# Mutating a nanobody against a DUF3368 protein

A leucine on one of the target's helices lies at the heart of this site, and the starting nanobody gathers its binding loops (CDR1, CDR2 and CDR3) around it. The target is a bacterial DUF3368 domain-containing protein. All structures and binding outcomes here are computed, and none has been checked by experiment.

Target sequence: MTDKLTVVITDTSCFIILEKLQALHLLPQLFGNIITTPEIAAEYGNPLPDWVNIQTVTNTELQQQLAQQVDPGEASAIALAAEIDCDYLLTDDKDARKLAAKRGIAIKGSGGVLLLAKELGAIPLLKPYLEKMQQTNFRISSQLIEALLRDAGE

Starting nanobody: QVQLQESGGGLVQAGGSLRVSCAASGRTDRILAVAWFRQAPGKEREFLAAMLRSGFTTYGDSVRGRFTISRDYAKNSVDLQLDGLRPEDTAVYYCAAVEIPPGGGLRSEYQYWGQGTQVTVSS

In silico complex, binder last:
């Protein structure tokens, strides 16, 4: 019937902003299988929703190599994504995007999640979410906002 | 490549019902969602409902409560049940599909469209 998409959370900023927007539920609705590592879970500092699966990296050699290039949480998440059948990394971090691109791993940022939610009818309008996002300490450029609204037809 | 074919349109009296079906063929293993849209003459295309790969369903505001999207496993189709039809529901009804994008974040993800099926509601 359904083959859920697997999304690995690479850093907590996307998760935190979606929580502040009361949009966290979109992750299981759009993708289904949301995974992170113990290292990322510890960085989050709050209880994760029960639908987030926590999985330990087995390829610790890759994890250690990545930790020389990115912070330990990101290293764990990217290493996990490399050893499982991962459809997307969830990240807004430019360095994580570069490293994922070198490894052929697709990325969704928080704006991309909201845009997809609008496209599939899970939210009626994108603009109110982006306006709320601007009212937080989350950094998002006006150029990205304009592009997201254009892609949403708003 | 994915091919979509709508069926089930026709003429119906106000208050009546129709069921439109979207059959998908070709390489369907990468489909993330199948959605129904409609377009009346002189109007913009309107989102009605979507069936996501996860099984989650979504509805546009104008049709919530009147239209129901479902999957017919025997026919391998995504169907839209149209109840309580009104003359303003007269339109060409299109199904569309979103493929899992390799790079993420794009404009509209609906890359595949059927030819449409006409629904006409008489007063």
């Amino acid at each position: 019937m359904t083959d859920k998409l697997t999304v690995v959370i690479t850093d907590t900023s996307c998760f935190i902003i979606l929580e502040k927007l009361q949009a966290l539920h979109l992750l299981p609705q759009l993708f289904g299988n949301i995974i992170t590592t113990p290292e990322i879970a510890a960085e989050y500092g709050n209880p994760l929703p029960d639908w987030v699966n926590i999985q330990t990296v087995t390829n610790t050699e890759l994890q250690q190599q990545l930790a020389q290039q990115v912070d330990p949480g990101e290293a764990s998440a990217i290493a996990l994504a490399a050893e499982i059948d991962c459809d997307y990394l969830l990240t807004d971090d430019k360095d994580a995007r570069k490293l994922a691109a070198k490894r052929g791993i697709a990325i969704k940022g928080s704006g991309g999640v909201l845009l997809l939610a609008k496209e599939l009818g899970a939210i009626p309008l994108l603009k109110p979410y982006l306006e709320k996002m601007q009212q937080t300490n989350f950094r998002i450029s006006s150029q990205l906002i304009e592009a997201l609204l254009r892609d949403a037809g708003e | 490549q994915v091919q979509l074919q709508e069926s089930g349109g026709g003429l119906v009296q106000a208050g009546g019902s129709l069921r439109v079906s979207c059959a998908a063929s070709g390489r369907t293993d990468r489909i993330l969602a199948v959605a129904w849209f409609r377009q009346a003459p002189g109007k913009e295309r309107e989102f009605l409902a979507a069936m996501l790969r996860s099984g989650f369903t979504t509805y546009g505001d104008s049709v919530r409560g009147r239209f129901t999207i479902s999957r017919d496993y025997a026919k391998n189709s995504v169907d839209l049940q149209l109840d309580g039809l009104r003359p303003e529901d007269t339109a060409v009804y299109y199904c569309a599909a979103v493929e899992i994008p390799p790079g993420g974040g794009l404009r509209s993800e609906y890359q595949y469209w059927g030819q449409g099926t006409q629904v006409t509601v008489s007063s």

That leucine is the target's Leu120. Residues are numbered sequentially along each chain, with no antibody scheme, and belong to the nanobody unless assigned to the target. Each mutant is made from the best design so far and compared with it.

## Leu32 to Gly, Gly105 to Thr, Leu106 to Thr

Q: Should I prioritize this mutant when choosing which binders to make?

A: No, predicted binding falls sharply. Leu32 in CDR1 rests against the target's Leu5, Leu116 and Leu120, while the two CDR3 positions only graze the surface. The mutant cannot be placed reliably. Glycine would leave that hydrophobic patch uncovered, a plausible cause, though the threonines may contribute.

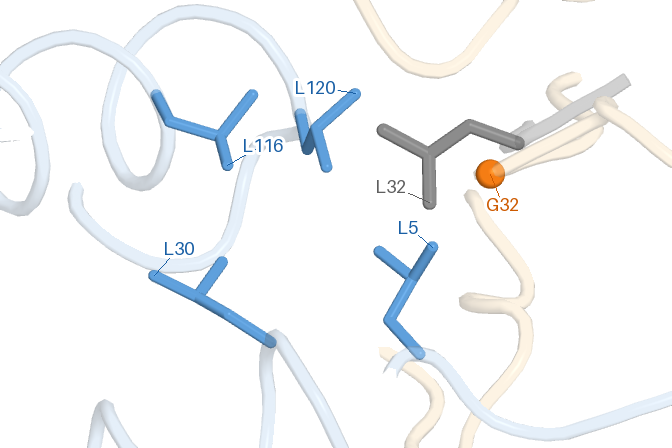
Leu32 to Gly, with the old residue in gray, the new in orange and target Leu5, Leu116 and Leu120 in blue. These views use one predicted model apiece and draw its polar contacts as dashes; only those that persist from model to model count as bonds in the text.

## Arg53 to Gln, Tyr59 to Gln, Arg107 to Val

Q: Assume these mutations are introduced. Is binding predicted to drop?

A: Yes, steeply. Arg53 hydrogen-bonds to the backbone of target Asp3, Arg107 lies against target Asp151, and Tyr59 has no lasting contact. Removing positive charges beside acidic residues may hurt, but no dependable structure emerges to show it.

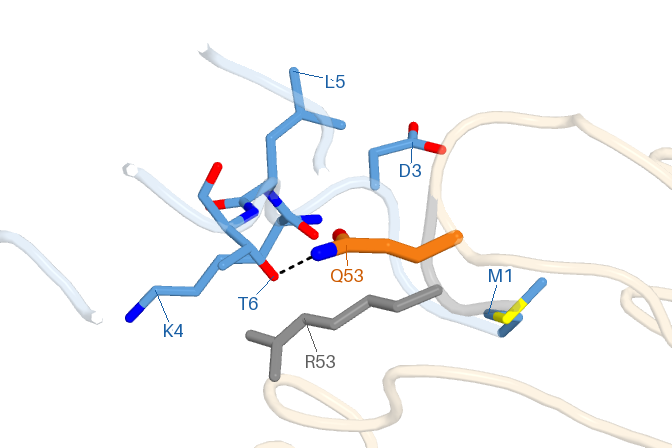
Arg53 to Gln, beside target Asp3, Lys4 and Leu5.

## Ala33 to Asn, Phe56 to Tyr, Arg107 to His

Q: True or false: this mutant is predicted to bind less tightly than the best design so far.

A: True. Beforehand, Ala33 touches target Leu120, Phe56 target Gln29 and Arg107 target Asp151. The new arrangement is uncertain, although a larger, polar asparagine could sit poorly against a leucine.

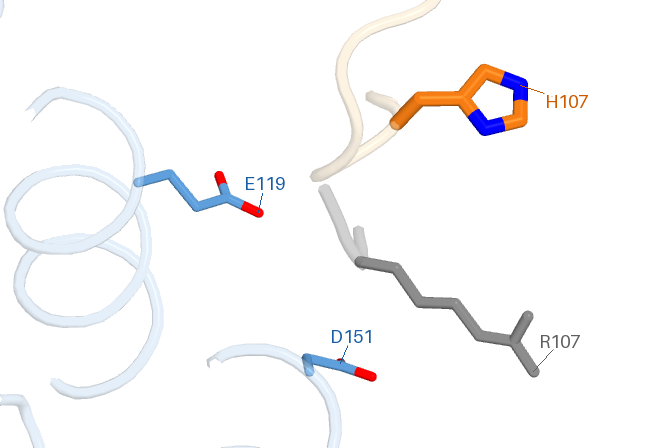
Arg107 to His, laid onto the earlier design's pose near target Glu119 and Asp151.

## Phe56 to Met, Ser108 to Arg, Tyr110 to Asn

Q: Where does this mutant land relative to the best design so far?

A: Far below it in predicted binding. The mutations alter both Phe56's packing on target Gln29 and the CDR3 stretch where Ser108 and Tyr110 hydrogen-bond to target Glu119. With no trustworthy model of the new complex, the cause stays open.

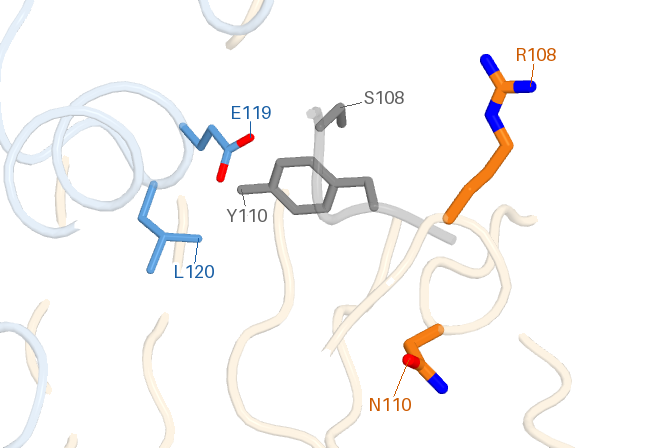
Ser108 to Arg and Tyr110 to Asn, laid onto the earlier pose beside target Glu119 and Leu120.

## Arg53 to Ser, Pro101 to Phe, Glu109 to Asp

Q: Does this mutant deserve priority?

A: No, predicted binding falls. Ser53 gives up arginine's hydrogen bond to target Asp3 and only skims the surface. Phe101 makes little of nearby target Tyr88, and the shorter Asp109 loses a faint touch on target Glu119. Fresh contacts with the target's Met1 and Thr2 apparently fail to compensate.

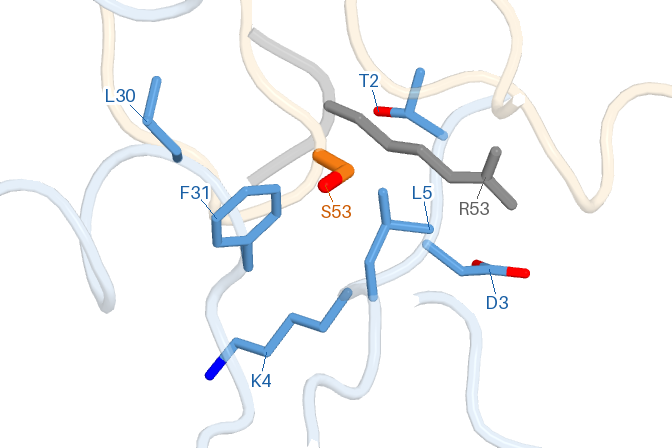
Arg53 to Ser, with target Asp3, Leu5, Leu30 and Phe31.

## Leu52 to Trp, Gly103 to Trp, Arg107 to Tyr

Q: Suppose these aromatic residues go in. Is binding expected to drop?

A: Yes, heavily, and the binding position becomes uncertain. Leu52 fits against the target's Leu30 and Leu120, where tryptophan may be too bulky. Replacing flexible Gly103, near target Ile107, or Arg107, against target Asp151, could also disturb CDR3.

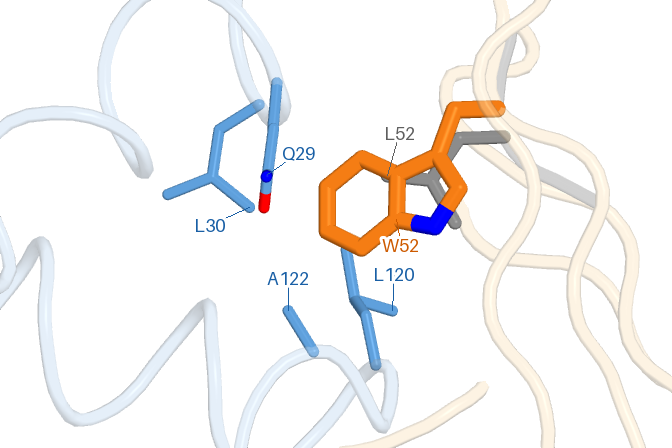
Leu52 to Trp, beside target Leu30 and Leu120.

## Leu52 to Tyr, Phe56 to Ile, Thr58 to Ile

Q: True or false: these CDR2 mutations weaken predicted binding.

A: True, by a wide margin. Thr58 hydrogen-bonds to the backbone of target Leu120, which an isoleucine side chain cannot do. Tyr52 would bring a hydroxyl toward the target's leucines, and Ile56 removes the ring lying on target Gln29. These are only suspects, since the mutant has no well-defined placement.

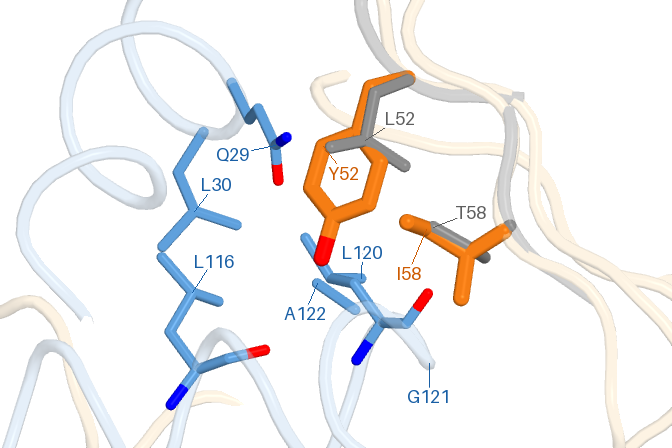
Leu52 to Tyr and Thr58 to Ile, laid onto the earlier pose by target Leu30, Leu120 and Ala122.

## Phe56 to Thr, Thr58 to Leu, Ser108 to Glu

Q: Where does this mutant stand against the best design so far?

A: About level in predicted binding, so the starting design stays. Thr56 adds a hydrogen bond to the backbone of target Gln29. Leu58 still covers target Leu120 through Ala122 but loses threonine's hydrogen bond. Glu108 trades a backbone bond with target Glu119 for a hydrogen bond to target Tyr88 and a salt bridge with target Lys108. Gains and losses may cancel.

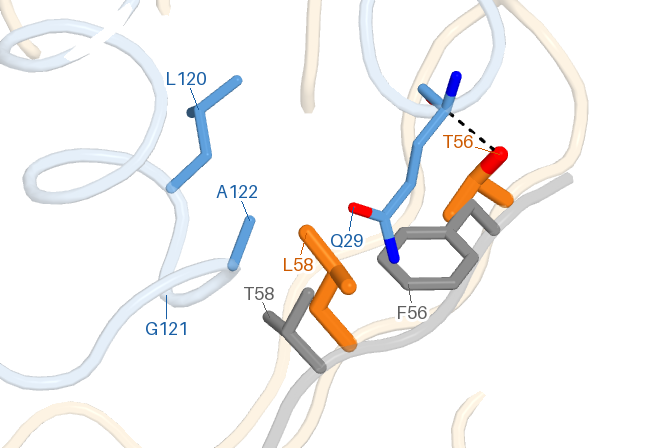
Thr58 to Leu and Phe56 to Thr, with target Gln29, Leu120 and Ala122.

## Leu32 to Met, Phe56 to His, Gly103 to Glu

Q: Should I put this mutant ahead of the best design so far?

A: No, computed binding is much weaker, and no clear complex forms in the model. Flexible methionine may fit the target's leucine patch less snugly than Leu32. The changes facing target Gln29 (position 56) and target Ile107 (position 103) could matter too.

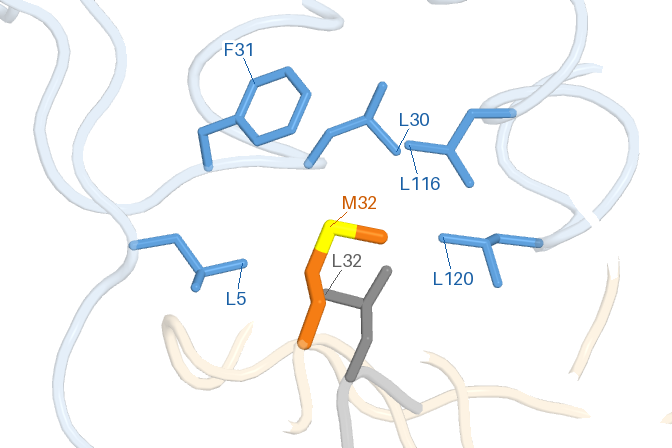
Leu32 to Met, among target Leu5, Phe31, Leu116 and Leu120.

## Leu106 to Val, Tyr110 to Lys

Q: Assume both mutations are made. Is binding predicted to drop?

A: No, it is predicted to rise, and both are carried forward. Leu106 only brushes the target's Leu115 and Asp151, whereas Val106 settles on the target's Arg97 and Ile107. Lys110 abandons tyrosine's contacts with target Glu119 and Leu120.

Meanwhile, Gly105 pairs backbone to backbone with target Ile107, and Glu109 gains a hydrogen bond to target Tyr88 and a salt bridge with target Lys108. CDR3 seems to find a better seat, though neither mutation can be credited alone.

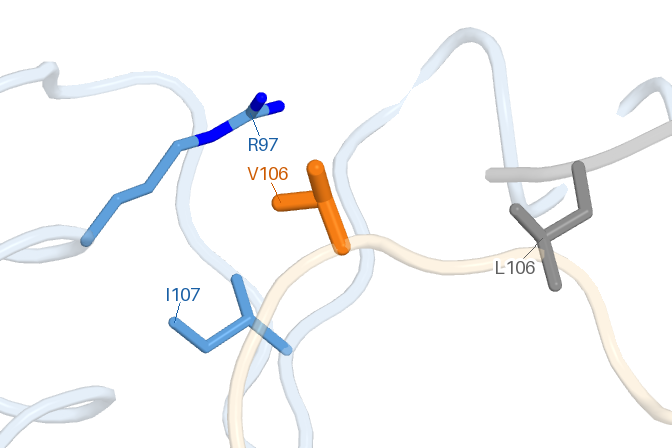
Leu106 to Val by target Arg97 and Ile107, with the old binder laid onto the new pose.

## Asp29 to Tyr, Ser54 to Tyr, Phe56 to Met

Q: True or false: this mutant is expected to bind less tightly.

A: True, far less. Tyr54 leans on the target's Lys4 and Gly32 but forfeits serine's hydrogen bond to the backbone of target Gln29. Met56 still touches that glutamine, and the nanobody's position 29 stays out of contact. Thr58 also leaves target Ala122, suggesting that the bulky Tyr54 displaces CDR2.

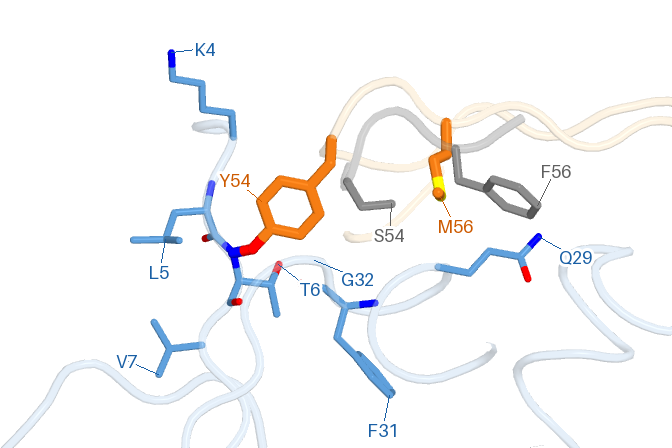
Ser54 to Tyr and Phe56 to Met, near target Lys4, Gln29 and Gly32.

## Arg53 to Ser, Phe56 to His, Val106 to Ile

Q: Where does this mutant land relative to the best design so far?

A: Above it in predicted binding, and all three mutations are kept. Ser53 exchanges arginine's packing on target Asp3 and Leu5 for a hydrogen bond to target Thr6. His56 and Ile106 keep their predecessors' partners, while Leu32 reaches target Phe31 and the framework's Asn76 and Val78 meet target Met1. Ser53 also appears in an earlier losing mutant, so its value probably depends on context.

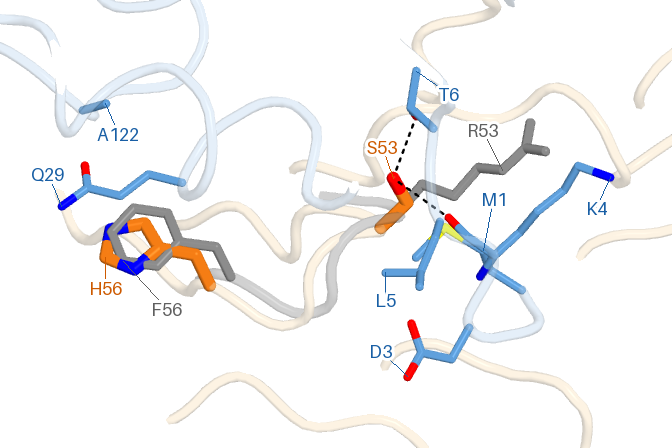
Arg53 to Ser and Phe56 to His, with target Asp3, Thr6 and Gln29.

## Met51 to Arg, Ile100 to Asn

Q: Should I prioritize this pair of mutations?

A: No, predicted binding plunges. Ile100 spans the target's Thr6, Asp87 and Tyr88, but Asn100 holds only the tyrosine, albeit with a hydrogen bond. Gly105 loses its backbone bond to target Ile105. Position 51, previously out of contact, gains a salt bridge with target Asp3, so new polar contacts do not guarantee improvement.

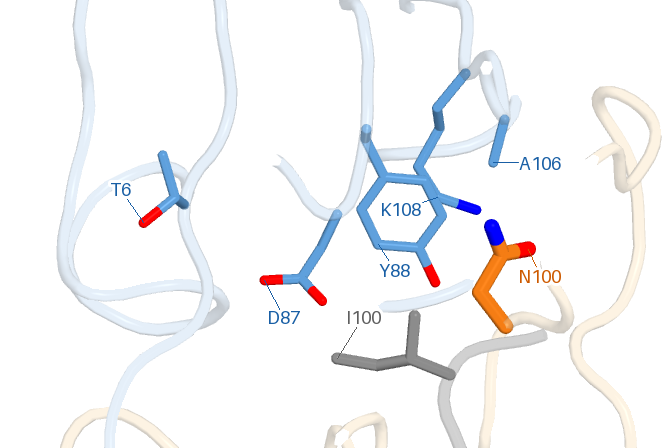
Ile100 to Asn, beside target Thr6, Asp87 and Tyr88.

## Leu32 to Ile, Met51 to Phe, Ile106 to Val

Q: If these mutations are introduced, is binding predicted to drop?

A: No, it is predicted to stay about level, and they are not kept. Ile32 touches target Leu5 in place of target Phe31 and Leu116, Phe51 picks up target Met1, and Val106 sits more loosely on target Arg97 and Ile107. Arg30 loses its salt bridge with target Asp87. Preserving hydrophobic character may explain the tolerance.

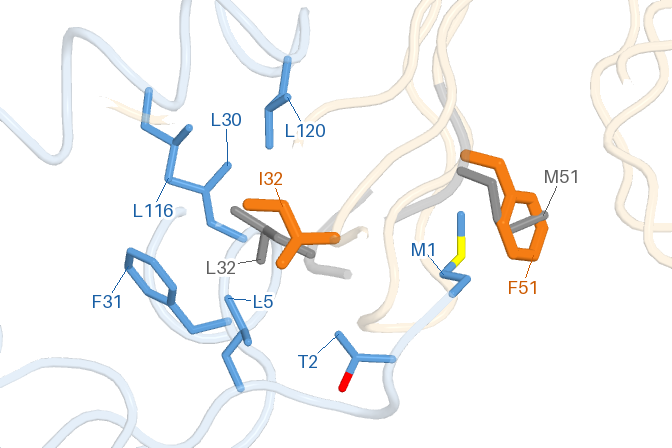
Leu32 to Ile and Met51 to Phe, with target Met1, Leu5, Phe31 and Leu116.

## Leu32 to Phe, Gly104 to Lys, Ile106 to Phe

Q: True or false: modelled binding is weaker for this mutant.

A: True, much weaker. Phe32 reaches the target's Leu5, Leu116 and Leu120, Phe106 keeps isoleucine's partners, and Lys104 scarcely meets the target. However, Gly105's backbone bond to target Ile105 disappears, as do the framework contacts of Asn76 and Val78 with target Met1. The added bulk may keep CDR3 from lying close.

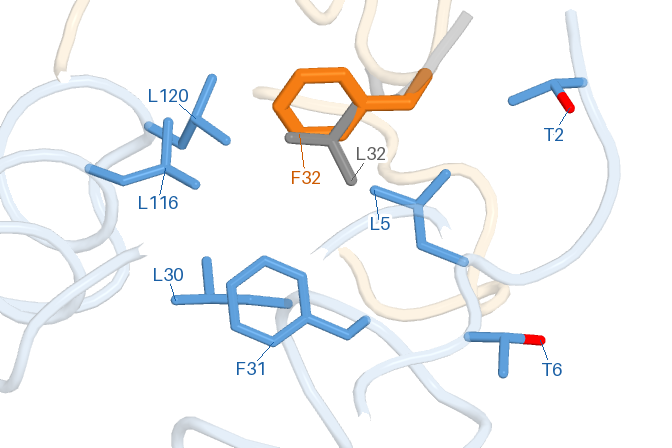
Leu32 to Phe, among target Leu5, Phe31, Leu116 and Leu120.

## Ile100 to Asp, Pro101 to Gly, Gly104 to Glu

Q: How does this mutant compare with the best design so far?

A: It lands far below in predicted binding. Asp100 puts a negative charge beside target Asp87, where isoleucine packs, and probably repels it. Gly101 swaps proline's packing on target Tyr88 for a backbone hydrogen bond. Although Glu104 forms a salt bridge with target Arg97, the nanobody shifts and Gly105 loses its backbone pairing with target Ile105 and Ile107.

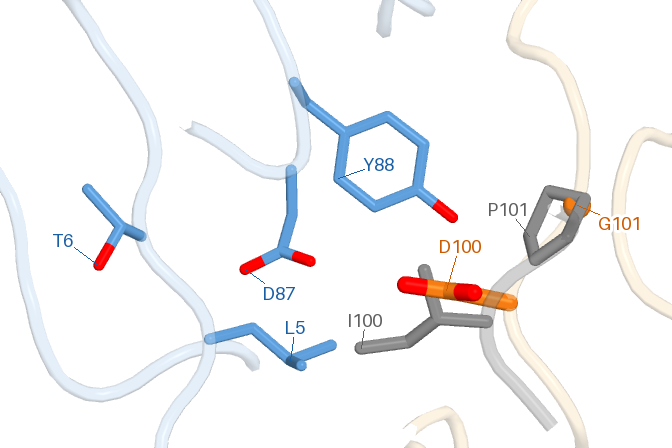
Ile100 to Asp and Pro101 to Gly, beside target Asp87 and Tyr88.

## Leu52 to Phe, Ser53 to Arg, His56 to Phe

Q: Is this a mutant to prioritize?

A: Yes, predicted binding rises, and it becomes the best design so far. Phe52 keeps leucine's contacts with target Leu30 and Leu120, perhaps filling that space more fully. Arg53 hydrogen-bonds to the backbone of target Lys4, replacing serine's bond to target Thr6, and Phe56 stays on target Gln29. Val98 takes over from Ala33 against target Leu120. Positions 53 and 56 regain their starting residues, but Phe52's share of the gain is not isolated.

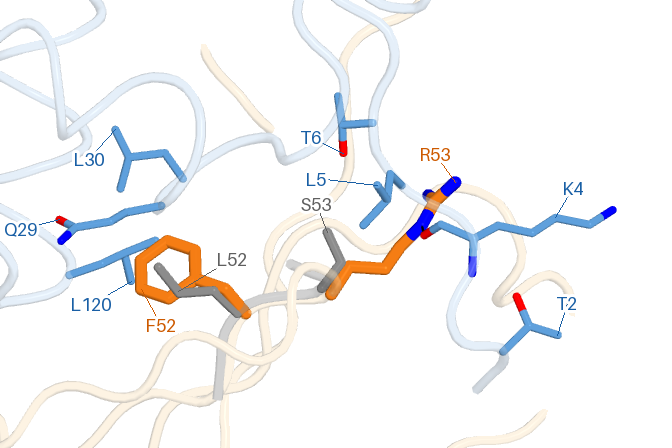
Ser53 to Arg and Leu52 to Phe, with target Lys4, Leu30 and Leu120.

## Phe56 to Gly, Thr58 to Asn, Gly103 to Asn

Q: Assume these mutations are added. Is binding predicted to drop?

A: Yes, greatly, so they are discarded. Gly56 has no side chain to lay on target Gln29. Asn58 hydrogen-bonds to that glutamine but gives up threonine's hold on target Leu120 through Ala122, and Ser54 loses its own hydrogen bond. Position 103 stays peripheral, so a loosened CDR2 seems the likelier cause.

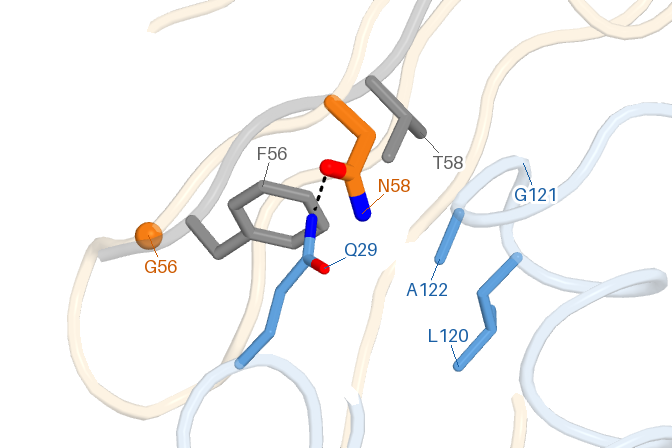
Thr58 to Asn and Phe56 to Gly, near target Gln29, Leu120 and Ala122.

## The final design and what the target wants

The overall best is the mutant that introduces Phe52. It differs from the start by Leu52 to Phe, Leu106 to Ile and Tyr110 to Lys, and is predicted to bind far better, with a confidently modelled interface.

Final sequence: QVQLQESGGGLVQAGGSLRVSCAASGRTDRILAVAWFRQAPGKEREFLAAMFRSGFTTYGDSVRGRFTISRDYAKNSVDLQLDGLRPEDTAVYYCAAVEIPPGGGIRSEKQYWGQGTQVTVSS

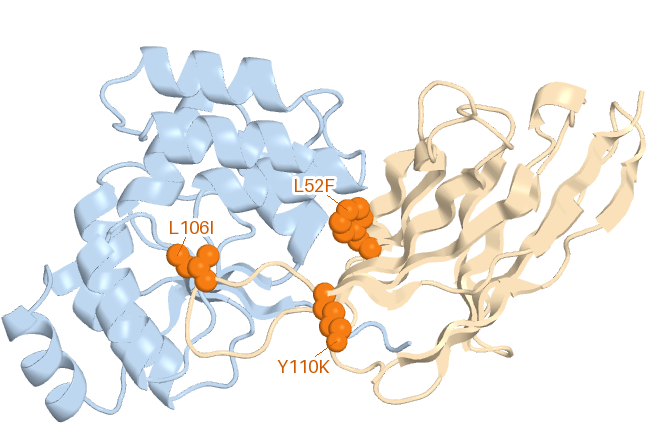
The final complex, with the target pale blue, the nanobody pale orange and side chains that differ from the start as orange spheres.

Because every mutant combines mutations, preferences at single positions are inferences. The predictions favor hydrophobic cover for the target's Leu30, Phe31, Leu116 and Leu120, supplied by Leu32, Phe47, Phe52 and Val98. Leucine or isoleucine suits position 32, and phenylalanine or leucine suits 52. Nearby, they favor a small hydrogen-bonding Ser54, a side chain at 56 that lies on target Gln29, and Thr58 against target Gly121 and Ala122, where leucine also appears tolerable.

In CDR3, they favor nonpolar Ile100 and Pro101 on target Tyr88, glycines at 104 and 105 that pair with the target's backbone, isoleucine or valine at 106, and acidic Glu109 facing target Lys108.

They disfavor glycine at 32 or 56, tryptophan or tyrosine at 52, bulk at 54 or 104, and polar or acidic residues at 100. They also weigh against gaining a salt bridge at the expense of close packing and backbone hydrogen bonds.